The target is a bacterial response regulator receiver, the kind of domain that accepts a phosphoryl group in two-component signalling. Its site combines an arginine-rich helical face, a hydrophobic patch and a neighbouring loop with exposed backbone.

Target sequence: MDLDSTRERRLLIVDDEAGLRRSFVRLAQARARRKEMGIVVTEASDGQEGLEILKSVISGARERFDLVLTDNNMPALDGSDMLRRVAALSEDGLRGVANHTVIATGMISGVNQSTLPSGVEEVVEKPVDKAVFDRMLDDYLFA

Starting minibinder, 78 residues: MGLRARVELVERGQTRELAEVLSDEETAEEFLRELEEAIDEAPEEDEDDERLLYMLYVAWYVGQQIVEELRRRRRRRQ

The predicted pose of the binder on its target:
């Protein structure tokens, strides 16, 4: 048994659409159950709330996440800008707050990928295909 | 038409038919609220439950697109 498989996995989901956010939480929990792994899911309803949560990781008030899954197009602060701000504040960039980071967007062309900070594993288009979603969880959260 | 039948339209790729059923903002927004309740209440015990949760996710996303289109049409009329 891999020793890491017994610890709770930590997921941050940032999305301003409550139904999408809740469905991601439920899908992650269902997958964790099938893998017999523990999960702690933290939710943020916009980029500003996500930024505050990730700043608390930087300050040491909260443990790092295994995976940050964020929308891009959100009111006030989009996901890519949230991540750029985190990367600028953290000495280790995005790795200071998470092992892996993924952007899920309704419009992939609206994300300027050349300006994303190091640590963004991929940008995926919504609705996320089930096989892609399962692979992302398996590879980035439950591996 | 009940919630399950509407979700089945999404499952079959019949999003145009769903948009016809969700013909005004109030109806479309109620669909989203019904989906949110279903997402919160869905079981998560087995693979069939995961598939249901996934279909509720897709249905919510499609429904939101329909809501946005209806809102855009209303703004053009004003």
């Amino acid at each position: 048994m891999d020793l890491d498989s017994t610890r709770e996995r930590r997921l941050l989901i940032v999305d301003d659409e409550a139904g999408l956010r809740r469905s991601f939480v439920r899908l992650a929990q269902a997958r964790a159950r099938r893998k017999e792994m523990g999960i702690v899911v933290t939710e943020a309803s916009d980029g500003q709330e996500g930024l505050e949560i990730l700043k608390s990781v930087i300050s040491g008030a909260r443990e790092r996440f295994d995976l940050v899954l964020t929308d891009n197009n959100m009111p006030a602060l989009d996901g890519s800008d949230m991540l750029r701000r985190v990367a600028a504040l953290s000495e280790d960039g995005l790795r200071g707050v998470a092992n892996h980071t993924v952007i899920a967007t309704g419009m992939i062309s609206g994300v300027n990928q050349s300006t994303l900070p190091s640590g963004v594993e991929e940008v995926v288009e919504k609705p996320v295909d089930k096989a892609v979603f399962d692979r992302m969880l398996d590879d980035y959260l439950f591996a | 038409m009940g919630l399950r039948a509407r979700v089945e339209l999404v499952e079959r790729g019949q999003t145009r038919e769903l948009a016809e059923v969700l013909s005004d903002e109030e109806t479309a927004e109620e669909f989203l609220r019904e989906l949110e309740e279903a997402i919160d209440e869905a079981p998560e015990e087995d693979e069939d439950d995961e598939r249901l949760l996934y279909m509720l996710y897709v249905a919510w996303y499609v429904g939101q697109q329909i809501v946005e289109e209806l809102r855009r049409r209303r703004r053009r009329r004003q």

Every structure here is predicted, and every binding outcome is computed from those structures rather than measured.

The binder's fourth helix lays L53, Y54, Y57, W60 and Y61 across the region formed by target L20, F24, L27 and the loop from K126 to D129. Alongside, binder D40, E44 and E50 form salt bridges with target arginines. Each mutant is made from the parent sequence, meaning the best design so far, and its edits are carried forward only if it improves on that parent.

The first mutant changes E to D at position 36 and E to F at position 47, and its interaction with the target is predicted to be greatly weakened. The shorter D36, in the third helix, only grazes target G19, while F47, in the fourth, gives up the contact with target R34. Binder E44 also leaves target A30. Either edit could account for the loss.

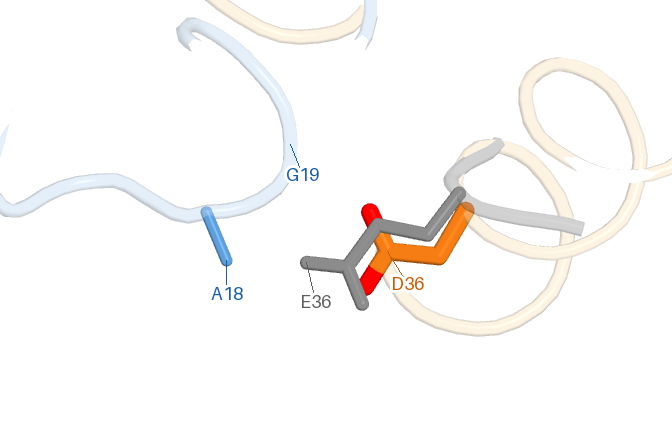
E to D at position 36 beside target A18 and G19, with the old side chain gray, the new one orange and target residues blue. Dashes in these pictures mark polar contacts in a single prediction; the description keeps to bonds found in a majority of the models.

For the mutant with R to Q at position 51 and Y to Q at position 61, predicted affinity falls relative to the parent sequence. Binder Q51 makes closer contact with target K130, but Q61 reaches only target P127, where tyrosine also covered L20 and K126. The loss of a broad ring over this nonpolar surface is the likelier cause.

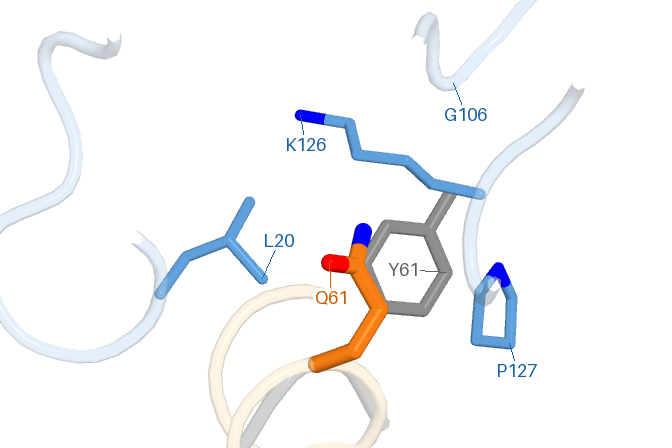
Y to Q at position 61, with target L20, G106, K126 and P127.

Changing D to Q at position 40 and Y to I at position 57 gives a mutant classed by prediction as affinity-reducing. Binder Q40 loses the salt bridge to target R22 and a backbone hydrogen bond with R26. Binder I57 still meets target L20, S23 and F24, but not L27, P127 or the V128 backbone. Isoleucine seems too short to span helix and loop.

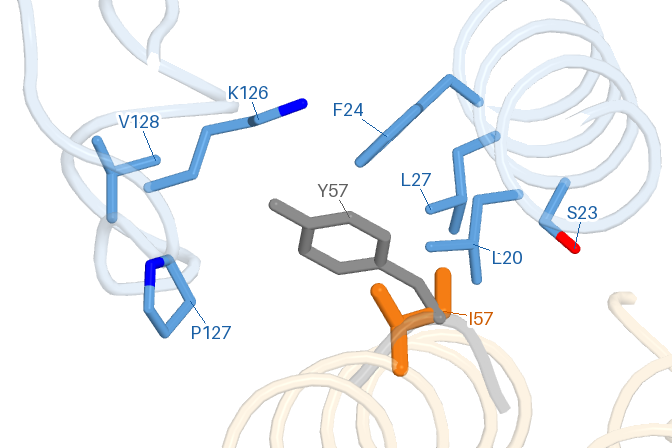
Y to I at position 57, with target L20, S23, F24, L27, P127 and V128.

In the mutant with A to W at position 42 and Y to Q at position 54, the modelled interaction is severely weakened. In the parent, loop residue A42 shares a backbone hydrogen bond with target R26, and Y54 bonds to the backbone of target V128 and K130. The mutant cannot be placed reliably on the target, so its contacts offer no explanation.

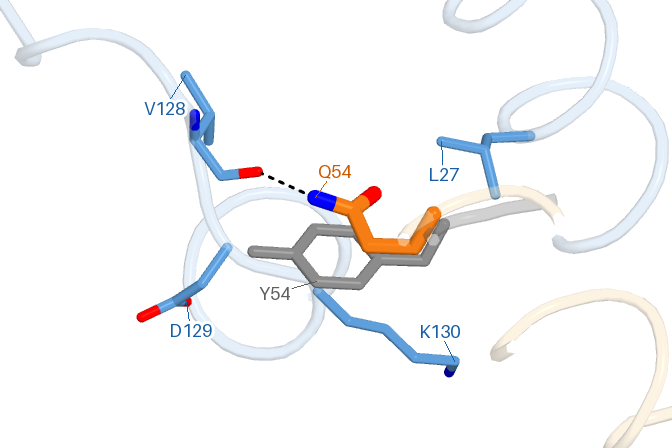
Y to Q at position 54, with target L27, V128, D129 and K130.

With D to N at position 40 and Y to H at position 57, computed affinity stays about level. The salt bridge to target R22 and the bond to target V128 disappear, but H57 keeps contact with target L20, F24 and L27 and hydrogen-bonds to S23. Binder V58 now meets target P127. A smaller polar ring, helped by its neighbour, may do much of tyrosine's work.

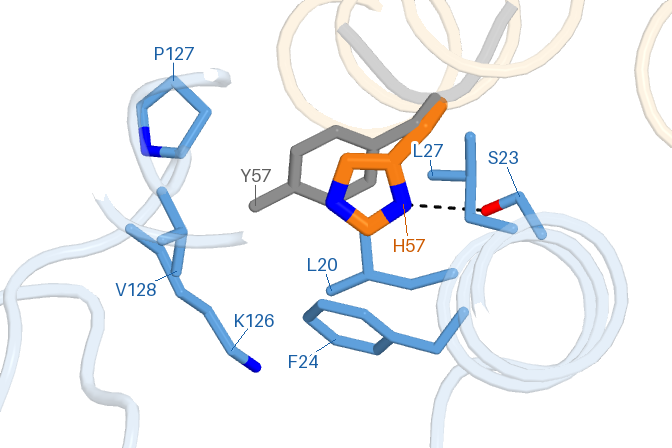
Y to H at position 57, with target L20, S23, F24, L27 and P127.

The mutant with E to F at position 44 and R to Y at position 51 is predicted to be affinity-reducing. From the binder's loop, F44 lies against target R26, Q29, A30 and R33 but cannot form glutamate's salt bridge with R26. Binder Y51 loses a marginal contact with target K130. Wider contact may be a poor substitute for complementary charge on this basic surface.

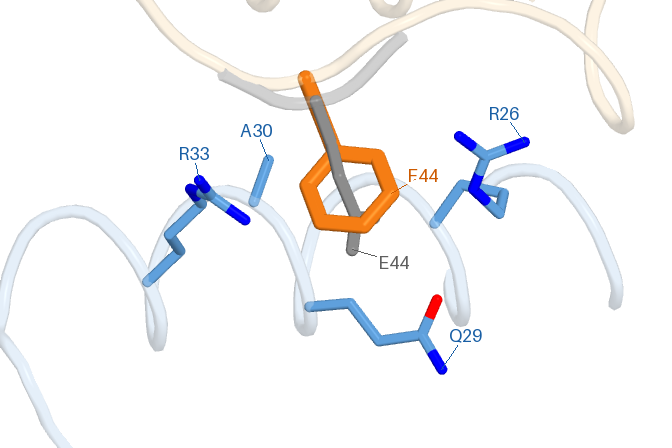
E to F at position 44, with target R26, Q29, A30 and R33.

In the mutant with P to W at position 43 and E to M at position 44, the interaction is expected to be much weaker. The parent's P43 only brushes target R26, whereas E44 pairs with its charge. No dependable binding arrangement emerges for the mutant. Losing both a loop-stiffening proline and an acid is a plausible but unconfirmed cause.

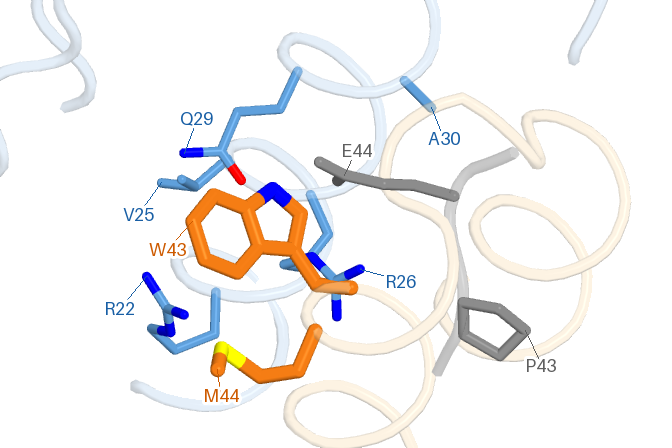
P to W at position 43 and E to M at position 44, overlaid on the parent's pose near target R22, R26, Q29 and A30.

For E to L at position 50 with R to M at position 51, predicted affinity falls sharply. Binder E50's salt bridges to target R31 and R34 vanish, and the binder sits differently, with L50 against target R26 and L27 and M51 against target L27, D129 and K130. The charge pairs may help set the position of the helix.

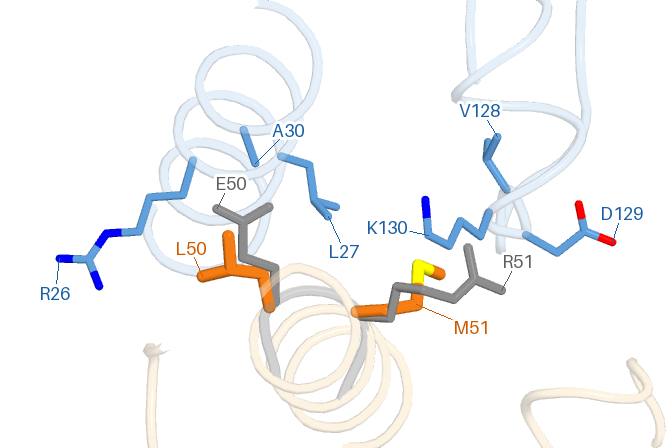
E to L at position 50 and R to M at position 51 near target R26, L27, D129 and K130, with the parent overlaid on the mutant's pose.

The mutant with Y to Q at both positions 54 and 57 is computed to be strongly affinity-reducing. Binder Q54 keeps the bond to the target V128 backbone but loses that to K130, along with the D129 contact. Binder Q57 bonds to target S23 but releases L27, P127 and V128. Hydrogen bonding without the rings appears insufficient for this pair.

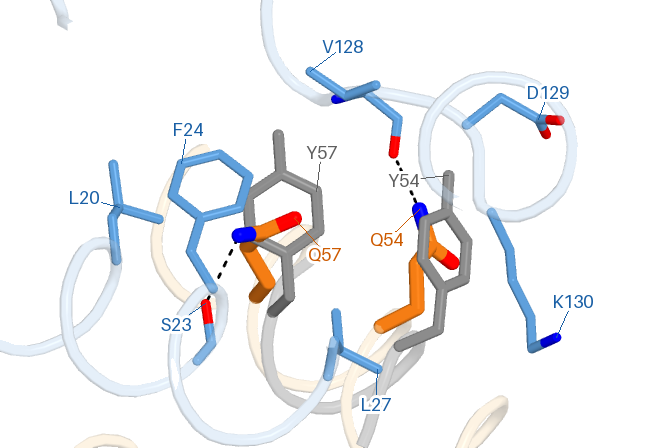
Y to Q at positions 54 and 57, with target L20, S23, F24, L27 and V128 to K130.

In the mutant with D to E at position 40 and Y to W at position 61, the predicted interaction is strengthened. Binder E40 preserves the links to target R22 and R26, while W61 covers target L20, K126 and P127 and extends to G106. Binder E50 also gains a hydrogen bond to the target R31 backbone. Both edits add reach while conserving chemistry, and either may contribute. This mutant becomes the parent sequence.

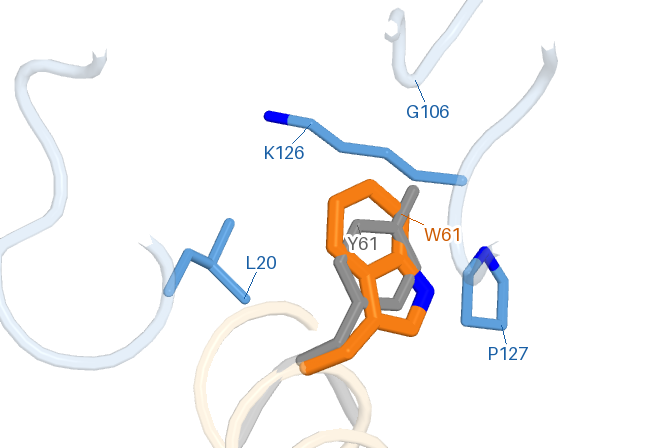
Y to W at position 61, with target L20, G106, K126 and P127.

For E to D at position 45 with W to Y at position 60, predicted affinity rises relative to the new parent. Either acid at 45 pairs with target R33. Binder Y60 stays against target G19 and L20 and turns a simple contact with E17 into a hydrogen bond, a natural role for its hydroxyl. That may explain the gain, although binder E50 also acquires a salt bridge to target K130. Both edits join the parent sequence.

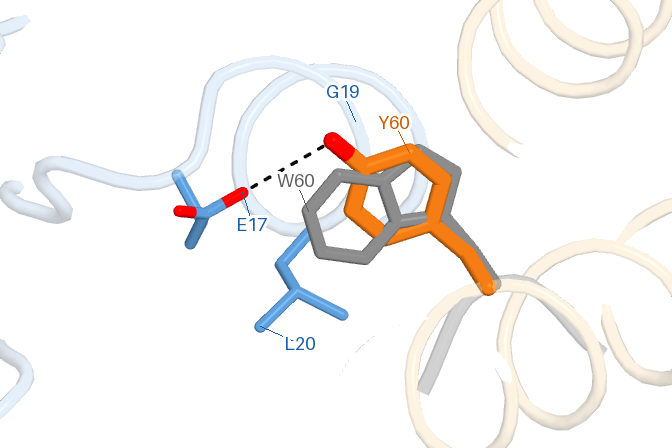
W to Y at position 60, with target E17, G19 and L20.

The mutant with E to I at position 44 and D to E at position 46 is modelled as affinity-neutral. Binder I44 gives up the salt bridge to target R26 but rests on Q29, A30 and R33, and both new residues make backbone hydrogen bonds with target R34. Binder E50 loses its bridge to that arginine. Gains and losses seem to cancel, and neither edit is kept.

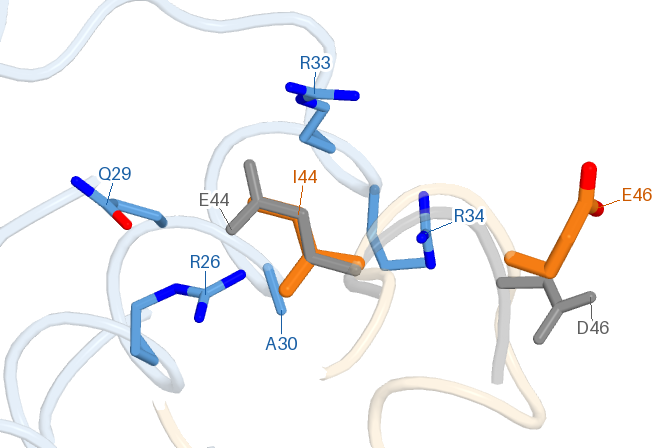
E to I at position 44 and D to E at position 46, with target R26, Q29, A30, R33 and R34.

With E to Y at position 50 and Y to E at position 54, the computed interaction is greatly weakened. Binder Y50 meets target L27, A30 and D134, but the salt bridges from this position to R34 and K130 are gone. Binder E54 touches only target K130, without tyrosine's backbone bonds. The acid and the ring apparently cannot trade places.

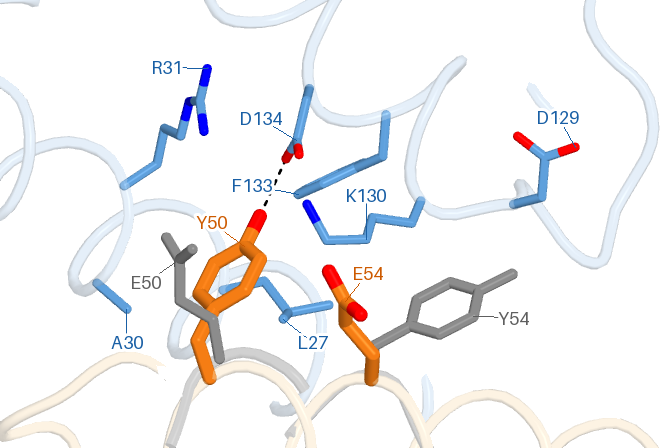
E to Y at position 50 and Y to E at position 54, with target L27, A30, D129, K130 and D134.

For E to W at position 40 with Y to W at position 54, expected affinity falls. Binder W40 still lies against target R22 but has no charge to pair with it. Binder W54 loses target L27 and the bond to the K130 backbone, and binder E50's bridge to that lysine also breaks. Larger rings do not seem to repay the lost polar links.

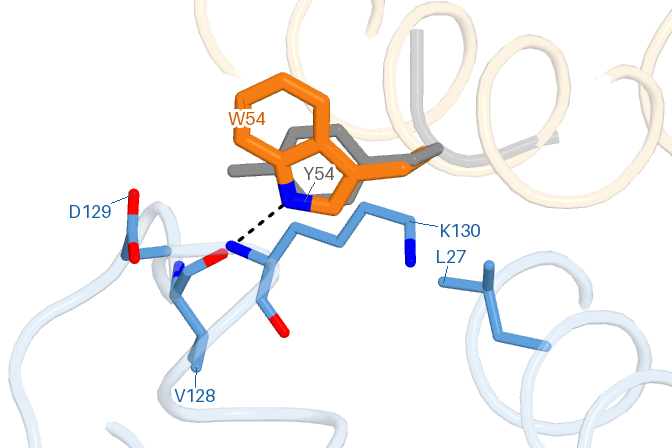
Y to W at position 54, with target L27, V128, D129 and K130.

Prediction classes the mutant with E to R at position 40 and E to Q at position 50 as affinity-reducing. Binder R40 keeps the backbone bond with target R26 but leaves R22, whose charge it now shares. Binder Q50 exchanges salt bridges to target R34 and K130 for contacts with A30 and D134. Removing acids probably costs more than a new bridge from binder E47 to target R34 recovers.

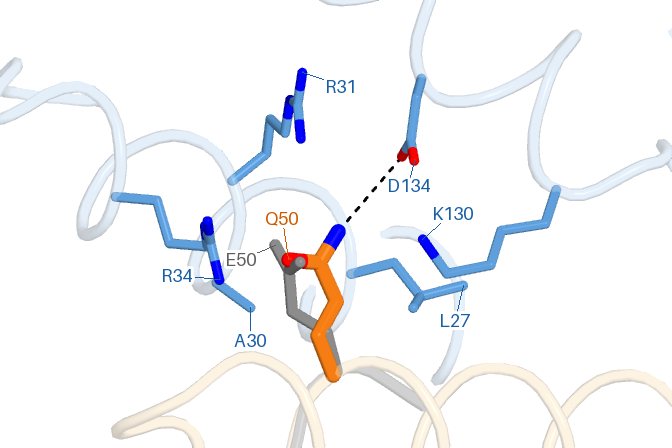
E to Q at position 50, with target A30, R31, R34, K130 and D134.

In the mutant with W to Y at position 61 and R to E at position 73, the predicted interaction is preserved. Both rings cover target L20, K126 and P127, and binder position 73 makes no lasting contact in either form. Tryptophan thus shows no clear advantage over tyrosine in this background. The parent sequence is unchanged.

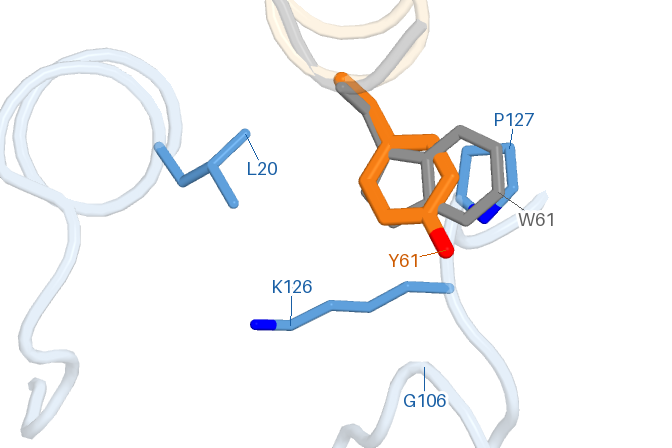
W to Y at position 61, with target L20, G106, K126 and P127.

For E to Q at position 36 with Y to D at position 54, modelled affinity falls. Binder Q36 loses only faint contacts with target A18 and G19. Binder D54 abandons target L27 and V128 to K130, pairing instead with target R34 as the binder shifts. This suggests that tyrosine helps hold the helix against the target loop.

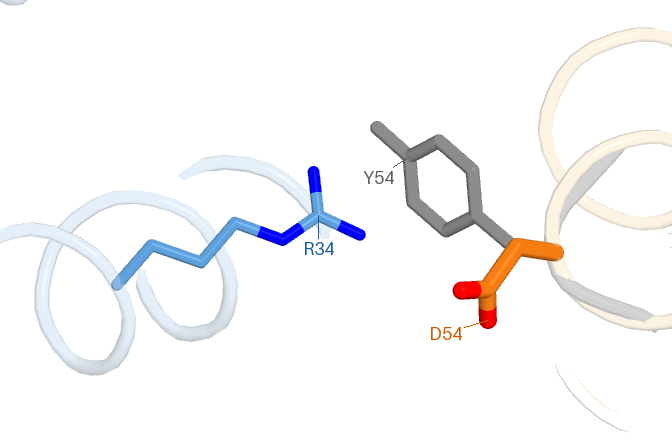
Y to D at position 54 near target R34, with the parent overlaid on the mutant's pose.

The mutant with E to D at position 40 and Q to R at position 64 is predicted to be affinity-neutral and is not carried forward. Binder D40 retains the polar links to target R22 and R26 but fits less closely against R22, while R64 adds a salt bridge to target E17. The effects may offset each other, or both may be small.

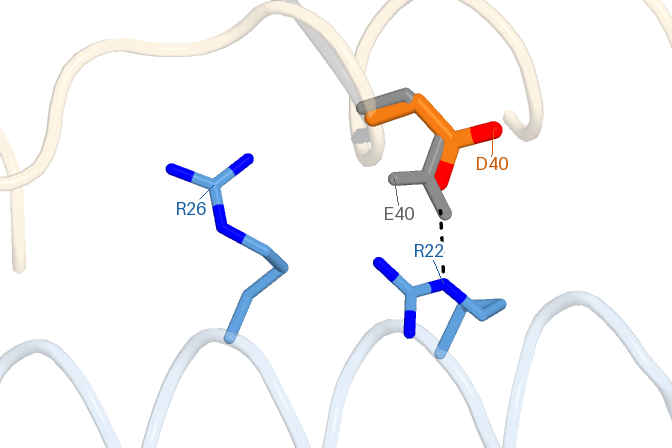
E to D at position 40, with target R22 and R26.

The best design overall carries D to E at position 40, E to D at position 45, W to Y at position 60 and Y to W at position 61. Its interface is modelled with confidence, and it is predicted to bind better than the start.

Final sequence: MGLRARVELVERGQTRELAEVLSDEETAEEFLRELEEAIEEAPEDDEDDERLLYMLYVAYWVGQQIVEELRRRRRRRQ

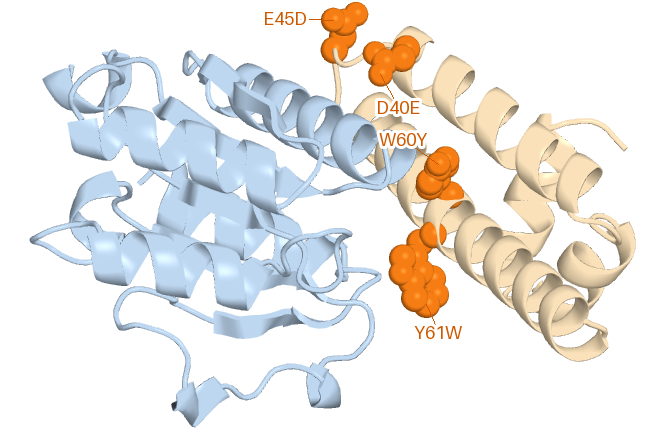
The final complex, with the target pale blue, the binder pale orange and side chains that differ from the start as orange spheres.

Against this target, the predictions favor an aromatic helix face bordered by acids. Binder position 54 does best with tyrosine, which meets target L27 and bonds to the backbone of V128 and K130; every mutant replacing it fares worse, though each carries a second edit. Position 57 suits a ring over target L20 and F24, with histidine tolerated in place of tyrosine. Position 61 accepts tryptophan or tyrosine against target K126 and P127, and tyrosine at 60 offers a hydrogen bond to target E17.

Along the border, the predictions favor acids at binder positions 40, 44, 45 and 50, facing target R22, R26, R33 and R34 respectively. Glutamate at 50 has the most consistent support, whereas the charge at 40 or 44 can be lost in mutants that gain other contacts. Because all edits come in pairs, these assignments remain inferences. The changes to avoid are removing the central rings, neutralizing position 50, reversing the charge at 40, and placing bulky aromatic side chains in or beside the binder's acidic loop.